Q: What surface of the target does the binder cover?

A: It covers a patch of helices and loops, with exposed methionines bordered by polar and charged side chains, on an octopus Mind bomb SH3 repeat domain-containing protein. The binder is a nanobody, numbered sequentially along its chain. The structures here are models, so every effect on binding is a prediction and none is a measurement.

Q: These are the sequences.

Target: MGLIVSRRKFKEDELVKVNVDVDMLKMMQKGHGGWDPRMEDLIGQVGSVHGIYPSGDVVVEYREIRAYLTFNPDALTKVNQ

Starting design: EVQLQESGGGLVQAGGSLRLSCAASGSISSGNLLGWYRQAPGKQREVVAVITSGGRTYYVDSVKGRFTISRDNAKNTVYLQMNSLKPEDTAVYYCNVYDLLLNRILEWGKGTLVTVSS

Predicted starting complex, target first:
């Protein structure tokens, strides 16, 4: 049985990665926090969930660059902790 | 191993419609995205639409409102309904399976040509 990814909700302090390609992310971000040029370099990088909007969009903290960025939850994959 | 076969391409007048199908063999998991990309002559392949295992859909702006991606899980098939076609939609259309855990495309289809004449 494979990993169940699409059914899990995110919660504060979970470790996550953006795991879609850049063109897919740009498309998915429309209406879900929008595009920030820094996002391209964050694909595949680990961040921590800072908060979740009622829409389900996820605010992710990247401590190394001191940034909070909002992502479409469908572009995020949990990192096993 | 997943194998993909597209069908439904052809020649159509501007303003017309086509429905593309992509039949998948093998296992598709909840961690996979199904999608359509296209490649026009002299251009790079671009994403057109994706659908999640939960049925959520995403579209590039140039096709939003005109194209609809859908899936039939029982037939293991993804569709692209293309309405109000324009000459700039002319391209080879590819379906694919994207793995969210591996962060990469697992498989491409062989492509189906769509030609929209003015």
């Amino acid at each position: 049985m494979g990993l169940i990814v699409s059914r899990r909700k995110f919660k504060e302090d979970e470790l996550v990665k953006v795991n879609v390609d850049v063109d897919m992310l740009k498309m998915m971000q429309k209406g879900h926090g929008g595009w920030d040029p820094r996002m391209e370099d964050l694909i595949g990088q680990v961040g921590s969930v800072h908060g979740i909007y009622p829409s389900g969009d996820v605010v992710v903290e990247y401590r190394e660059i001191r940034a909070y960025l909002t992502f479409n939850p469908d572009a995020l994959t949990k990192v096993n902790q | 191993e997943v194998q993909l076969q597209e069908s439904g391409g052809g020649l159509v007048q501007a303003g017309g419609s086509l429905r593309l199908s992509c039949a998948a063999s093998g296992s598709i998991s909840s961690g996979n995205l199904l999608g359509w990309y296209r490649q026009a002559p002299g251009k790079q392949r671009e994403v057109v639409a994706v659908i999640t295992s939960g049925g959520r859909t995403y579209y590039v702006d140039s096709v939003k409102g005109r194209f609809t991606i859908s899936r039939d899980n029982a037939k293991n098939t993804v569709y692209l309904q293309m309405n109000s076609l324009k000459p700039e939609d002319t391209a080879v259309y590819y379906c694919n399976v994207y793995d969210l855990l591996l962060n990469r495309i697992l498989e491409w289809g062989k492509g189906t040509l769509v030609t929209v004449s003015s």

How do they meet?

A: The binder's CDR2 lies across the target's M24, M27, M28, N72 and D74, while CDR3 meets the target's N19, V20, D21, M24 and T77. The framework also contacts the target, at D21, D23, M27 and K30. Each variant is compared with the working design, the best so far, which begins as this starting sequence.

Q: What does V50M do in the binder's CDR2?

A: Computed binding goes down sharply. Valine rests against the target's M24 and M27, whereas methionine leaves the complex without a reliable predicted arrangement. Both are hydrophobic, so the longer, more flexible chain may simply fit poorly.

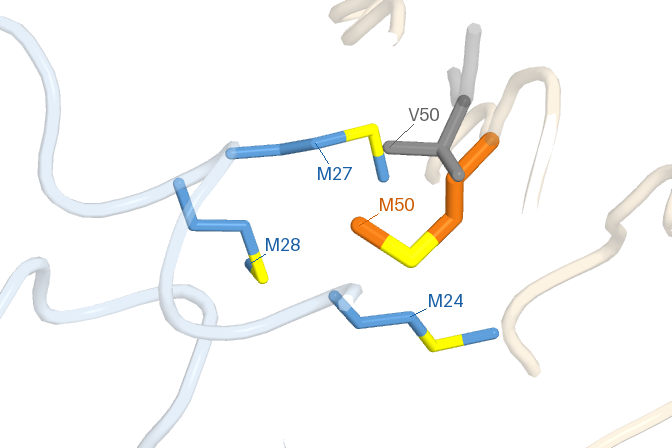
V50M is shown with the target's M24, M27 and M28, with the old side chain gray, the new one orange and target residues blue. In every panel, a dashed line is a polar contact in that particular model; some don't hold up in repeat predictions, and the text doesn't count them.

Q: What about S53R, in the same loop?

A: It is predicted to impair binding. Neither serine nor arginine keeps a consistent contact with the target, so the contacts do not explain the decline.

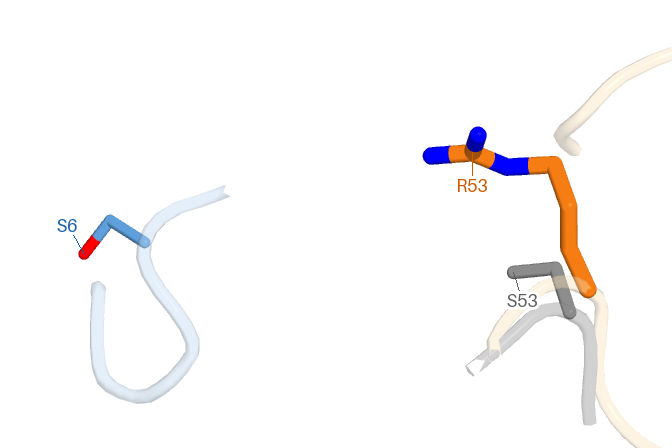
S53R is shown with the target's S6.

Q: And Y58H, also in CDR2?

A: Computed binding goes down. Tyrosine lies against the target's M27, M28, N72 and D74, and hydrogen bonds to N72 and D74. The smaller histidine keeps the other contacts but loses N72, probably for lack of reach. The binder's R56 also ends up near the target's R7, a like charge.

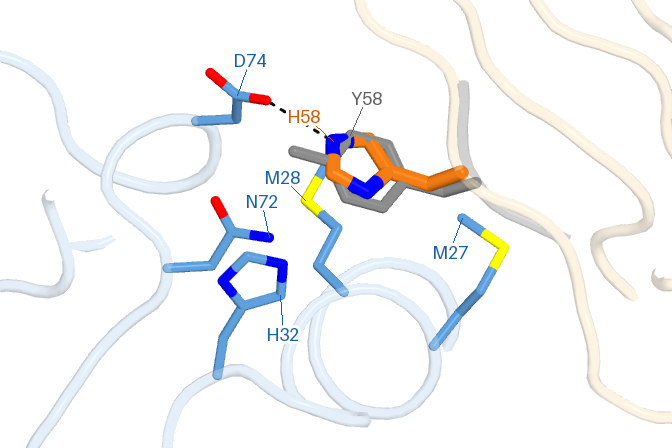
Y58H is shown with the target's M27, M28, N72 and D74.

Q: What happens with R56H in CDR2?

A: Computed binding is about unchanged. Arginine leans on the target's D74 and forms a salt bridge with it; histidine stays against D74 and makes a hydrogen bond instead. That seems an adequate replacement, even though the binder's N103 loses its hydrogen bond to the backbone of the target's V20.

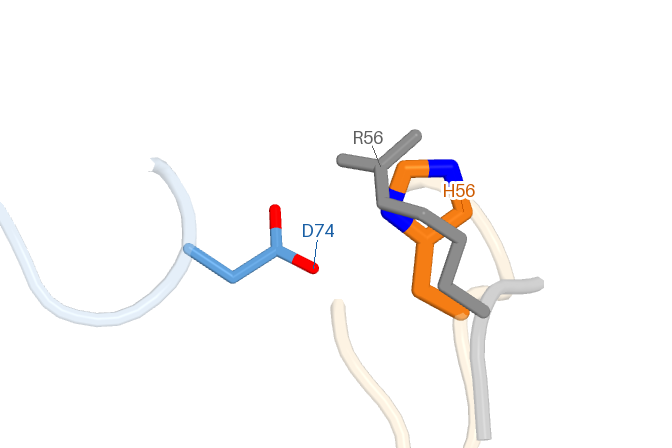
R56H is shown with the target's D74.

Q: How does T52L fare nearby?

A: This substitution is predicted to impair binding. Threonine and leucine both touch the target's D74, but with leucine the binder's Y58 no longer rests against the target's N72. The extra bulk may disturb the way the loop sits.

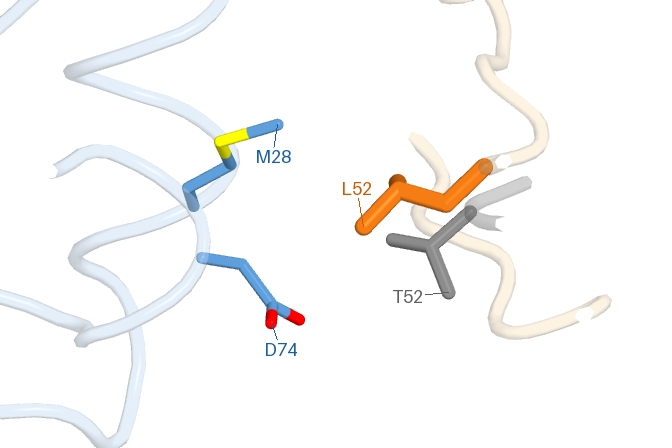
T52L is shown with the target's M28 and D74.

Q: What does G54E do in that loop?

A: Computed binding goes up, and this variant becomes the working design. Neither residue has a lasting target contact, and the binder's L101 loses its backbone hydrogen bond to the target's N19, so direct contacts do not account for the gain. Longer-range attraction to the target's positively charged R7 is one possibility.

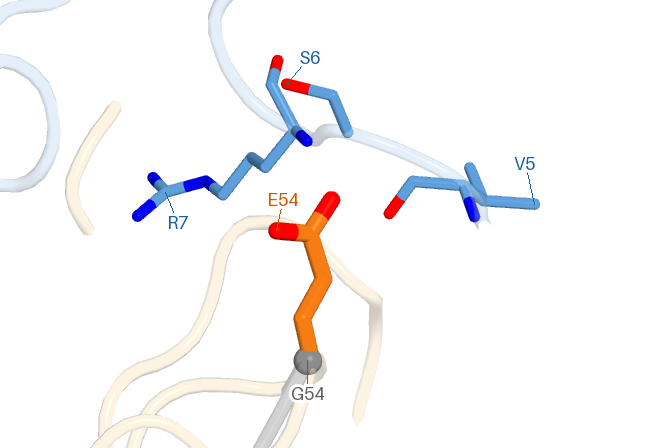
G54E is shown with the target's V5, S6 and R7.

Q: With E54 in place, what about R56M?

A: It is predicted to impair binding. Methionine only grazes the target's D74, where arginine has close contact and a salt bridge. A nonpolar chain offers little to a carboxylate, which likely explains the loss.

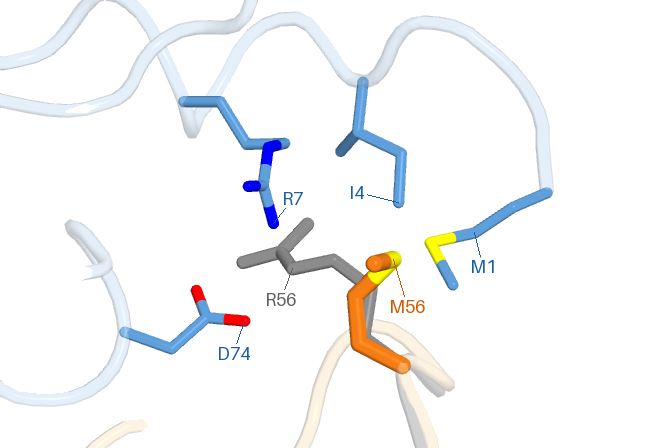
R56M is shown with the target's R7 and D74.

Q: And Y58I?

A: Computed binding goes down steeply, and no dependable complex emerges. Isoleucine could suit the target's methionines, but it lacks tyrosine's flat ring and cannot hydrogen bond to the target's N72 or D74 through its side chain.

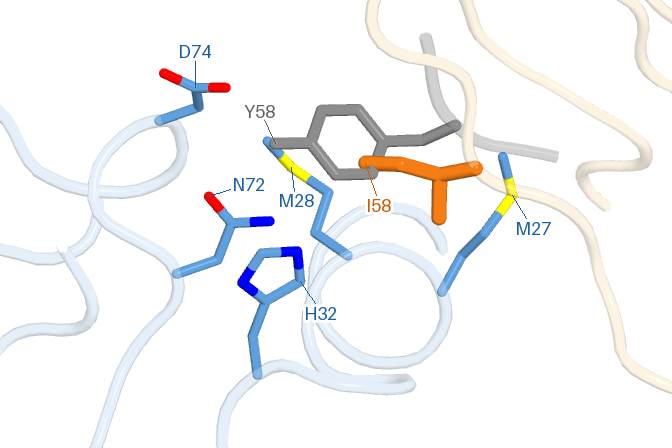
Y58I is shown with the target's M27, M28, N72 and D74.

Q: Over in CDR3, what does Y98D do?

A: It is predicted to impair binding severely. Tyrosine covers the target's V20 and M24 and hydrogen bonds to the backbone of D21; with aspartate, the binder's placement becomes uncertain. Putting a small negative group beside hydrophobic residues and the acidic D21 is a plausible cause.

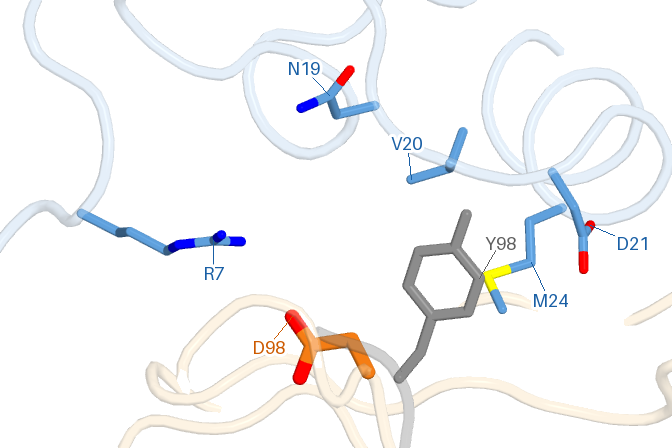
Y98D, laid onto the earlier design's pose, is shown with the target's V20, D21 and M24.

Q: Back in CDR2, how does Y58R fare?

A: Computed binding goes down by a large margin, with no well-defined complex. Arginine could in principle pair with the target's D74, but a flexible, charged chain is probably a poor substitute for a ring lying on the target's M27 and M28.

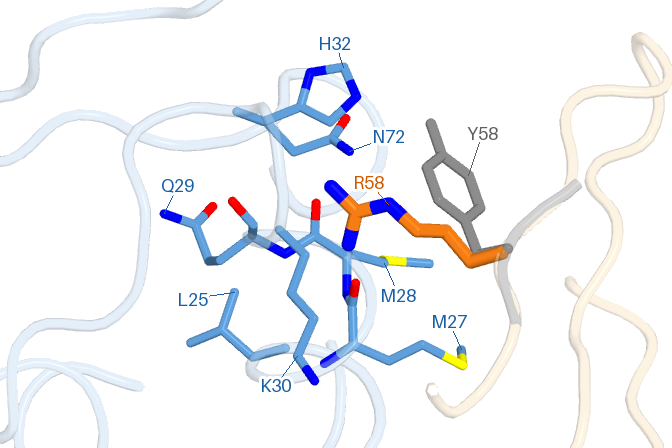
Y58R, laid onto the earlier design's pose, is shown with the target's M27, M28 and N72.

Q: What about R56S?

A: The substitution is predicted to impair binding. Serine hydrogen bonds to the target's D74 but gives up arginine's salt bridge and packing, and the binder's L100 loses its backbone hydrogen bond to the target's T77. Alongside histidine and methionine, this suggests that the position needs both a polar interaction and enough bulk against D74.

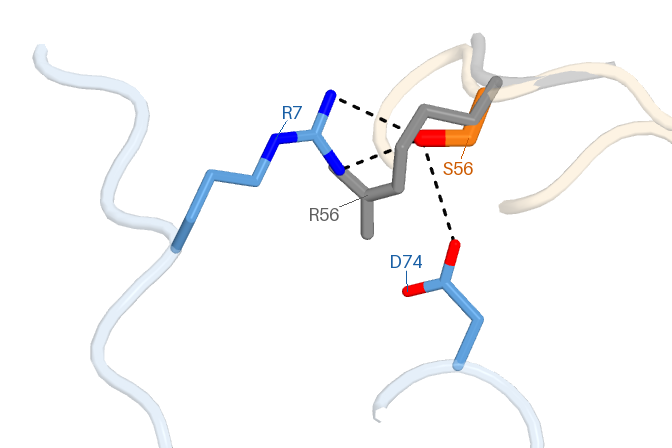
R56S is shown with the target's R7 and D74.

Q: What happens with E54L?

A: Computed binding goes down. Neither side chain holds on to the target, so the contacts give no reason. The result is consistent with glutamate helping through its charge or its ease in water.

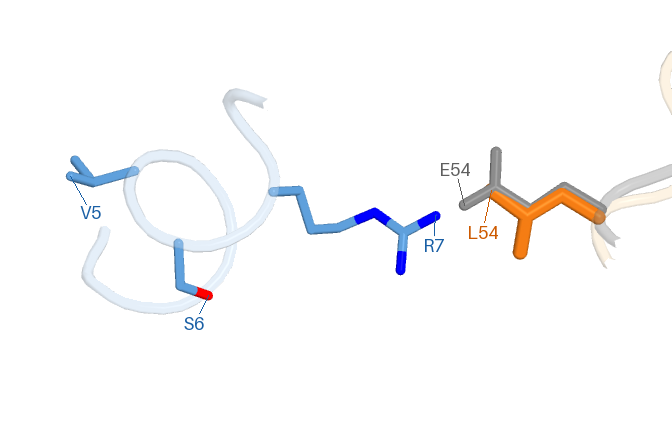
E54L is shown with the target's V5, S6 and R7.

Q: And Y58Q?

A: It is predicted to impair binding greatly, and the model offers no trustworthy placement. Glutamine can form hydrogen bonds, but it presumably cannot reproduce tyrosine's bonds to the target's N72 and D74 while also covering the methionines.

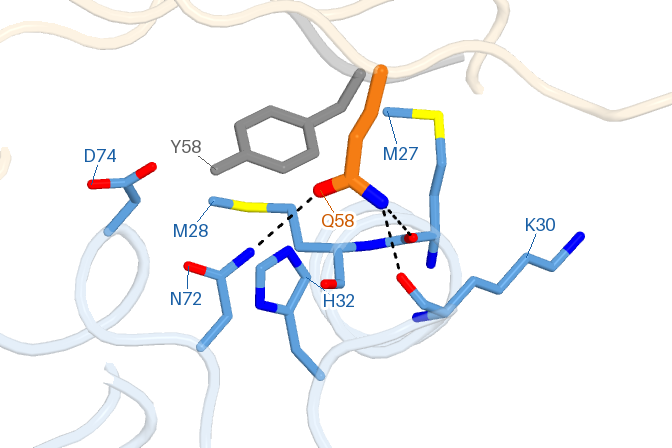
Y58Q is shown with the target's M27, M28, N72 and D74.

Q: How does V50L do?

A: Computed binding goes down. Leucine keeps valine's contacts with the target's M24 and M27 and also reaches M28. Touching more of the target is not enough here, perhaps because leucine's shape fits awkwardly.

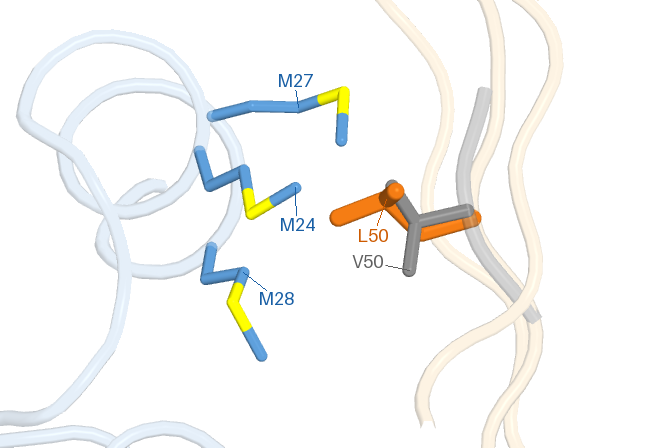
V50L is shown with the target's M24, M27 and M28.

Q: What does E54F do?

A: Computed binding goes down sharply, and the complex becomes too uncertain to interpret. Glutamate has no stable contact to lose, so the size of the drop is unexplained. Together with leucine, it suggests that bulky hydrophobic groups suit this position poorly.

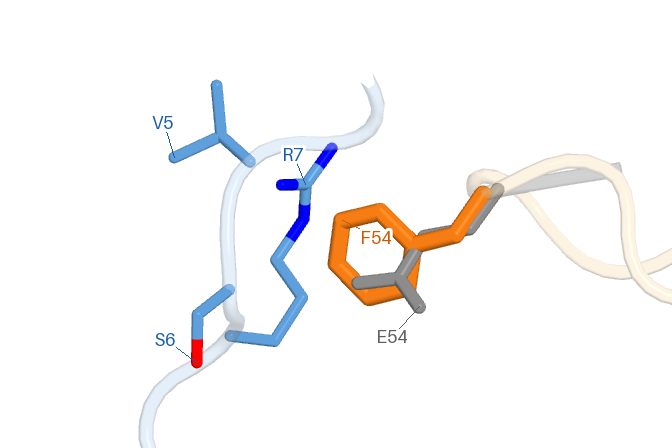
E54F is shown with the target's V5, S6 and R7.

Q: What about Y58L?

A: It is predicted to impair binding heavily, again without a reliable complex. Leucine offers hydrophobic surface for the target's M27 and M28 but no polar group for N72 or D74. Histidine is the least damaging replacement, which points to a need for a ring that can also hydrogen bond.

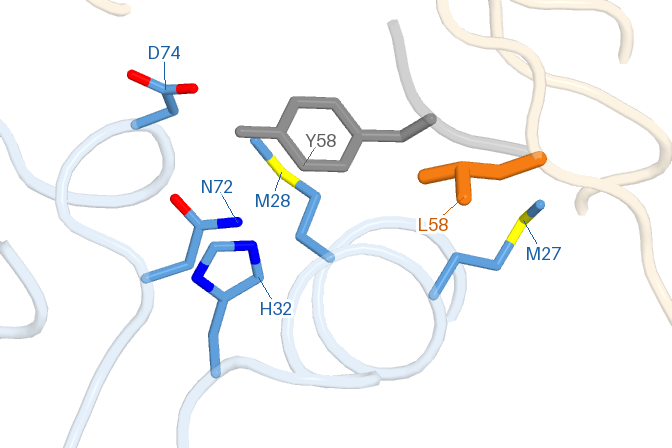
Y58L is shown with the target's M27, M28, N72 and D74.

Q: And V50I?

A: Computed binding stays roughly level, so the working design keeps valine. Isoleucine adds the target's M28 to the contacts with M24 and M27, and the binder's L101 regains its backbone hydrogen bond to the target's N19. Valine and isoleucine both branch next to the backbone, unlike leucine and methionine, so that shape may be what matters.

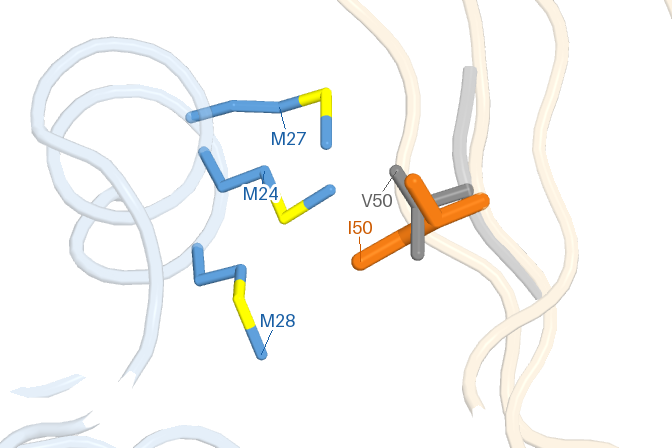
V50I is shown with the target's M24, M27 and M28.

Q: In CDR1, what does G31D do?

A: It is predicted to improve binding, and it joins G54E in the working design. Glycine has no regular target contact, while aspartate forms a salt bridge with the target's R7. This new pairing of opposite charges is the likely source of the gain.

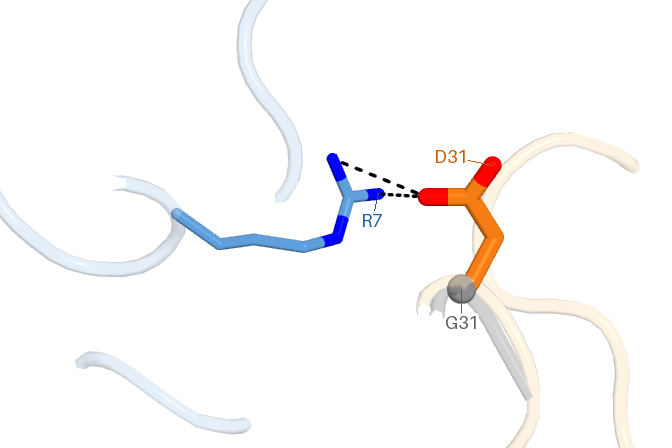
G31D is shown with the target's R7.

Q: What about I105T in CDR3?

A: Computed binding goes up, and the substitution is carried forward. Neither isoleucine nor the smaller, more polar threonine makes a persistent contact with the target. Any influence on the loop's shape is conjecture, since the contacts leave the gain unexplained.

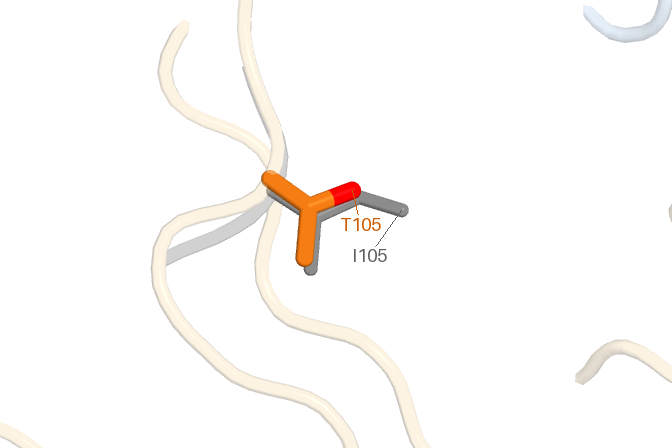
I105T is shown, with no target residue close enough to be drawn.

Q: Which design is best overall?

A: It is the one carrying G31D/G54E/I105T, with computed binding far above the start and a confidently modeled interface.

Final design: EVQLQESGGGLVQAGGSLRLSCAASGSISSDNLLGWYRQAPGKQREVVAVITSEGRTYYVDSVKGRFTISRDNAKNTVYLQMNSLKPEDTAVYYCNVYDLLLNRTLEWGKGTLVTVSS

The original contacts are all present. However, the salt bridge from the binder's D31 to the target's R7 does not appear among the final model's contacts, so that explanation stays tentative. Like charges also come close: the binder's E54 sits near the target's D74, and the binder's R56 near the target's R8.

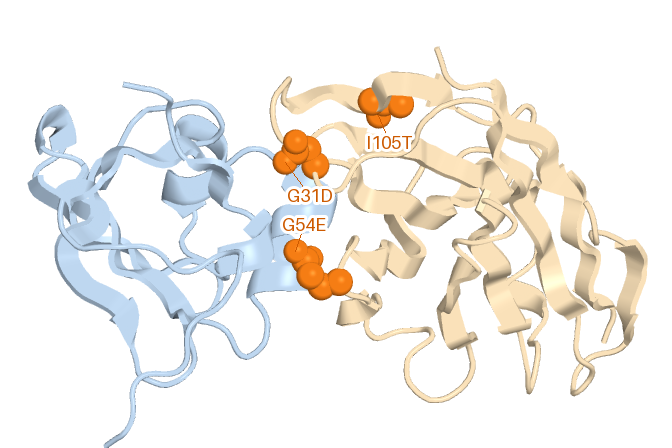
The whole final complex is shown with the target pale blue, the binder pale orange and the side chains that differ from the start as orange spheres.

Q: What does this target want from a binder?

A: The predictions favor keeping the binder's Y58, whose ring covers the target's M27 and M28 while its hydroxyl supplies hydrogen bonding near N72 and D74. They also favor the binder's Y98 against the target's V20 and M24, though only aspartate is compared there. Binder position 50 prefers valine or isoleucine against the methionines. Position 56 takes arginine or histidine, which both pack and bond with the target's D74, and position 52 does better with threonine than leucine. The binder's framework contacts at Y37, V47 and D61 and its CDR3 hydrogen bonds from L100, L101 and N103 appear in both the starting and final models, but those positions are untested.

The predicted gains lie outside that core, with acidic side chains at binder positions 31 and 54 and threonine at 105. The models argue against replacing Y58, and against aspartate at 98, methionine or leucine at 50, methionine or serine at 56, arginine at 53 and bulky hydrophobic residues at 54.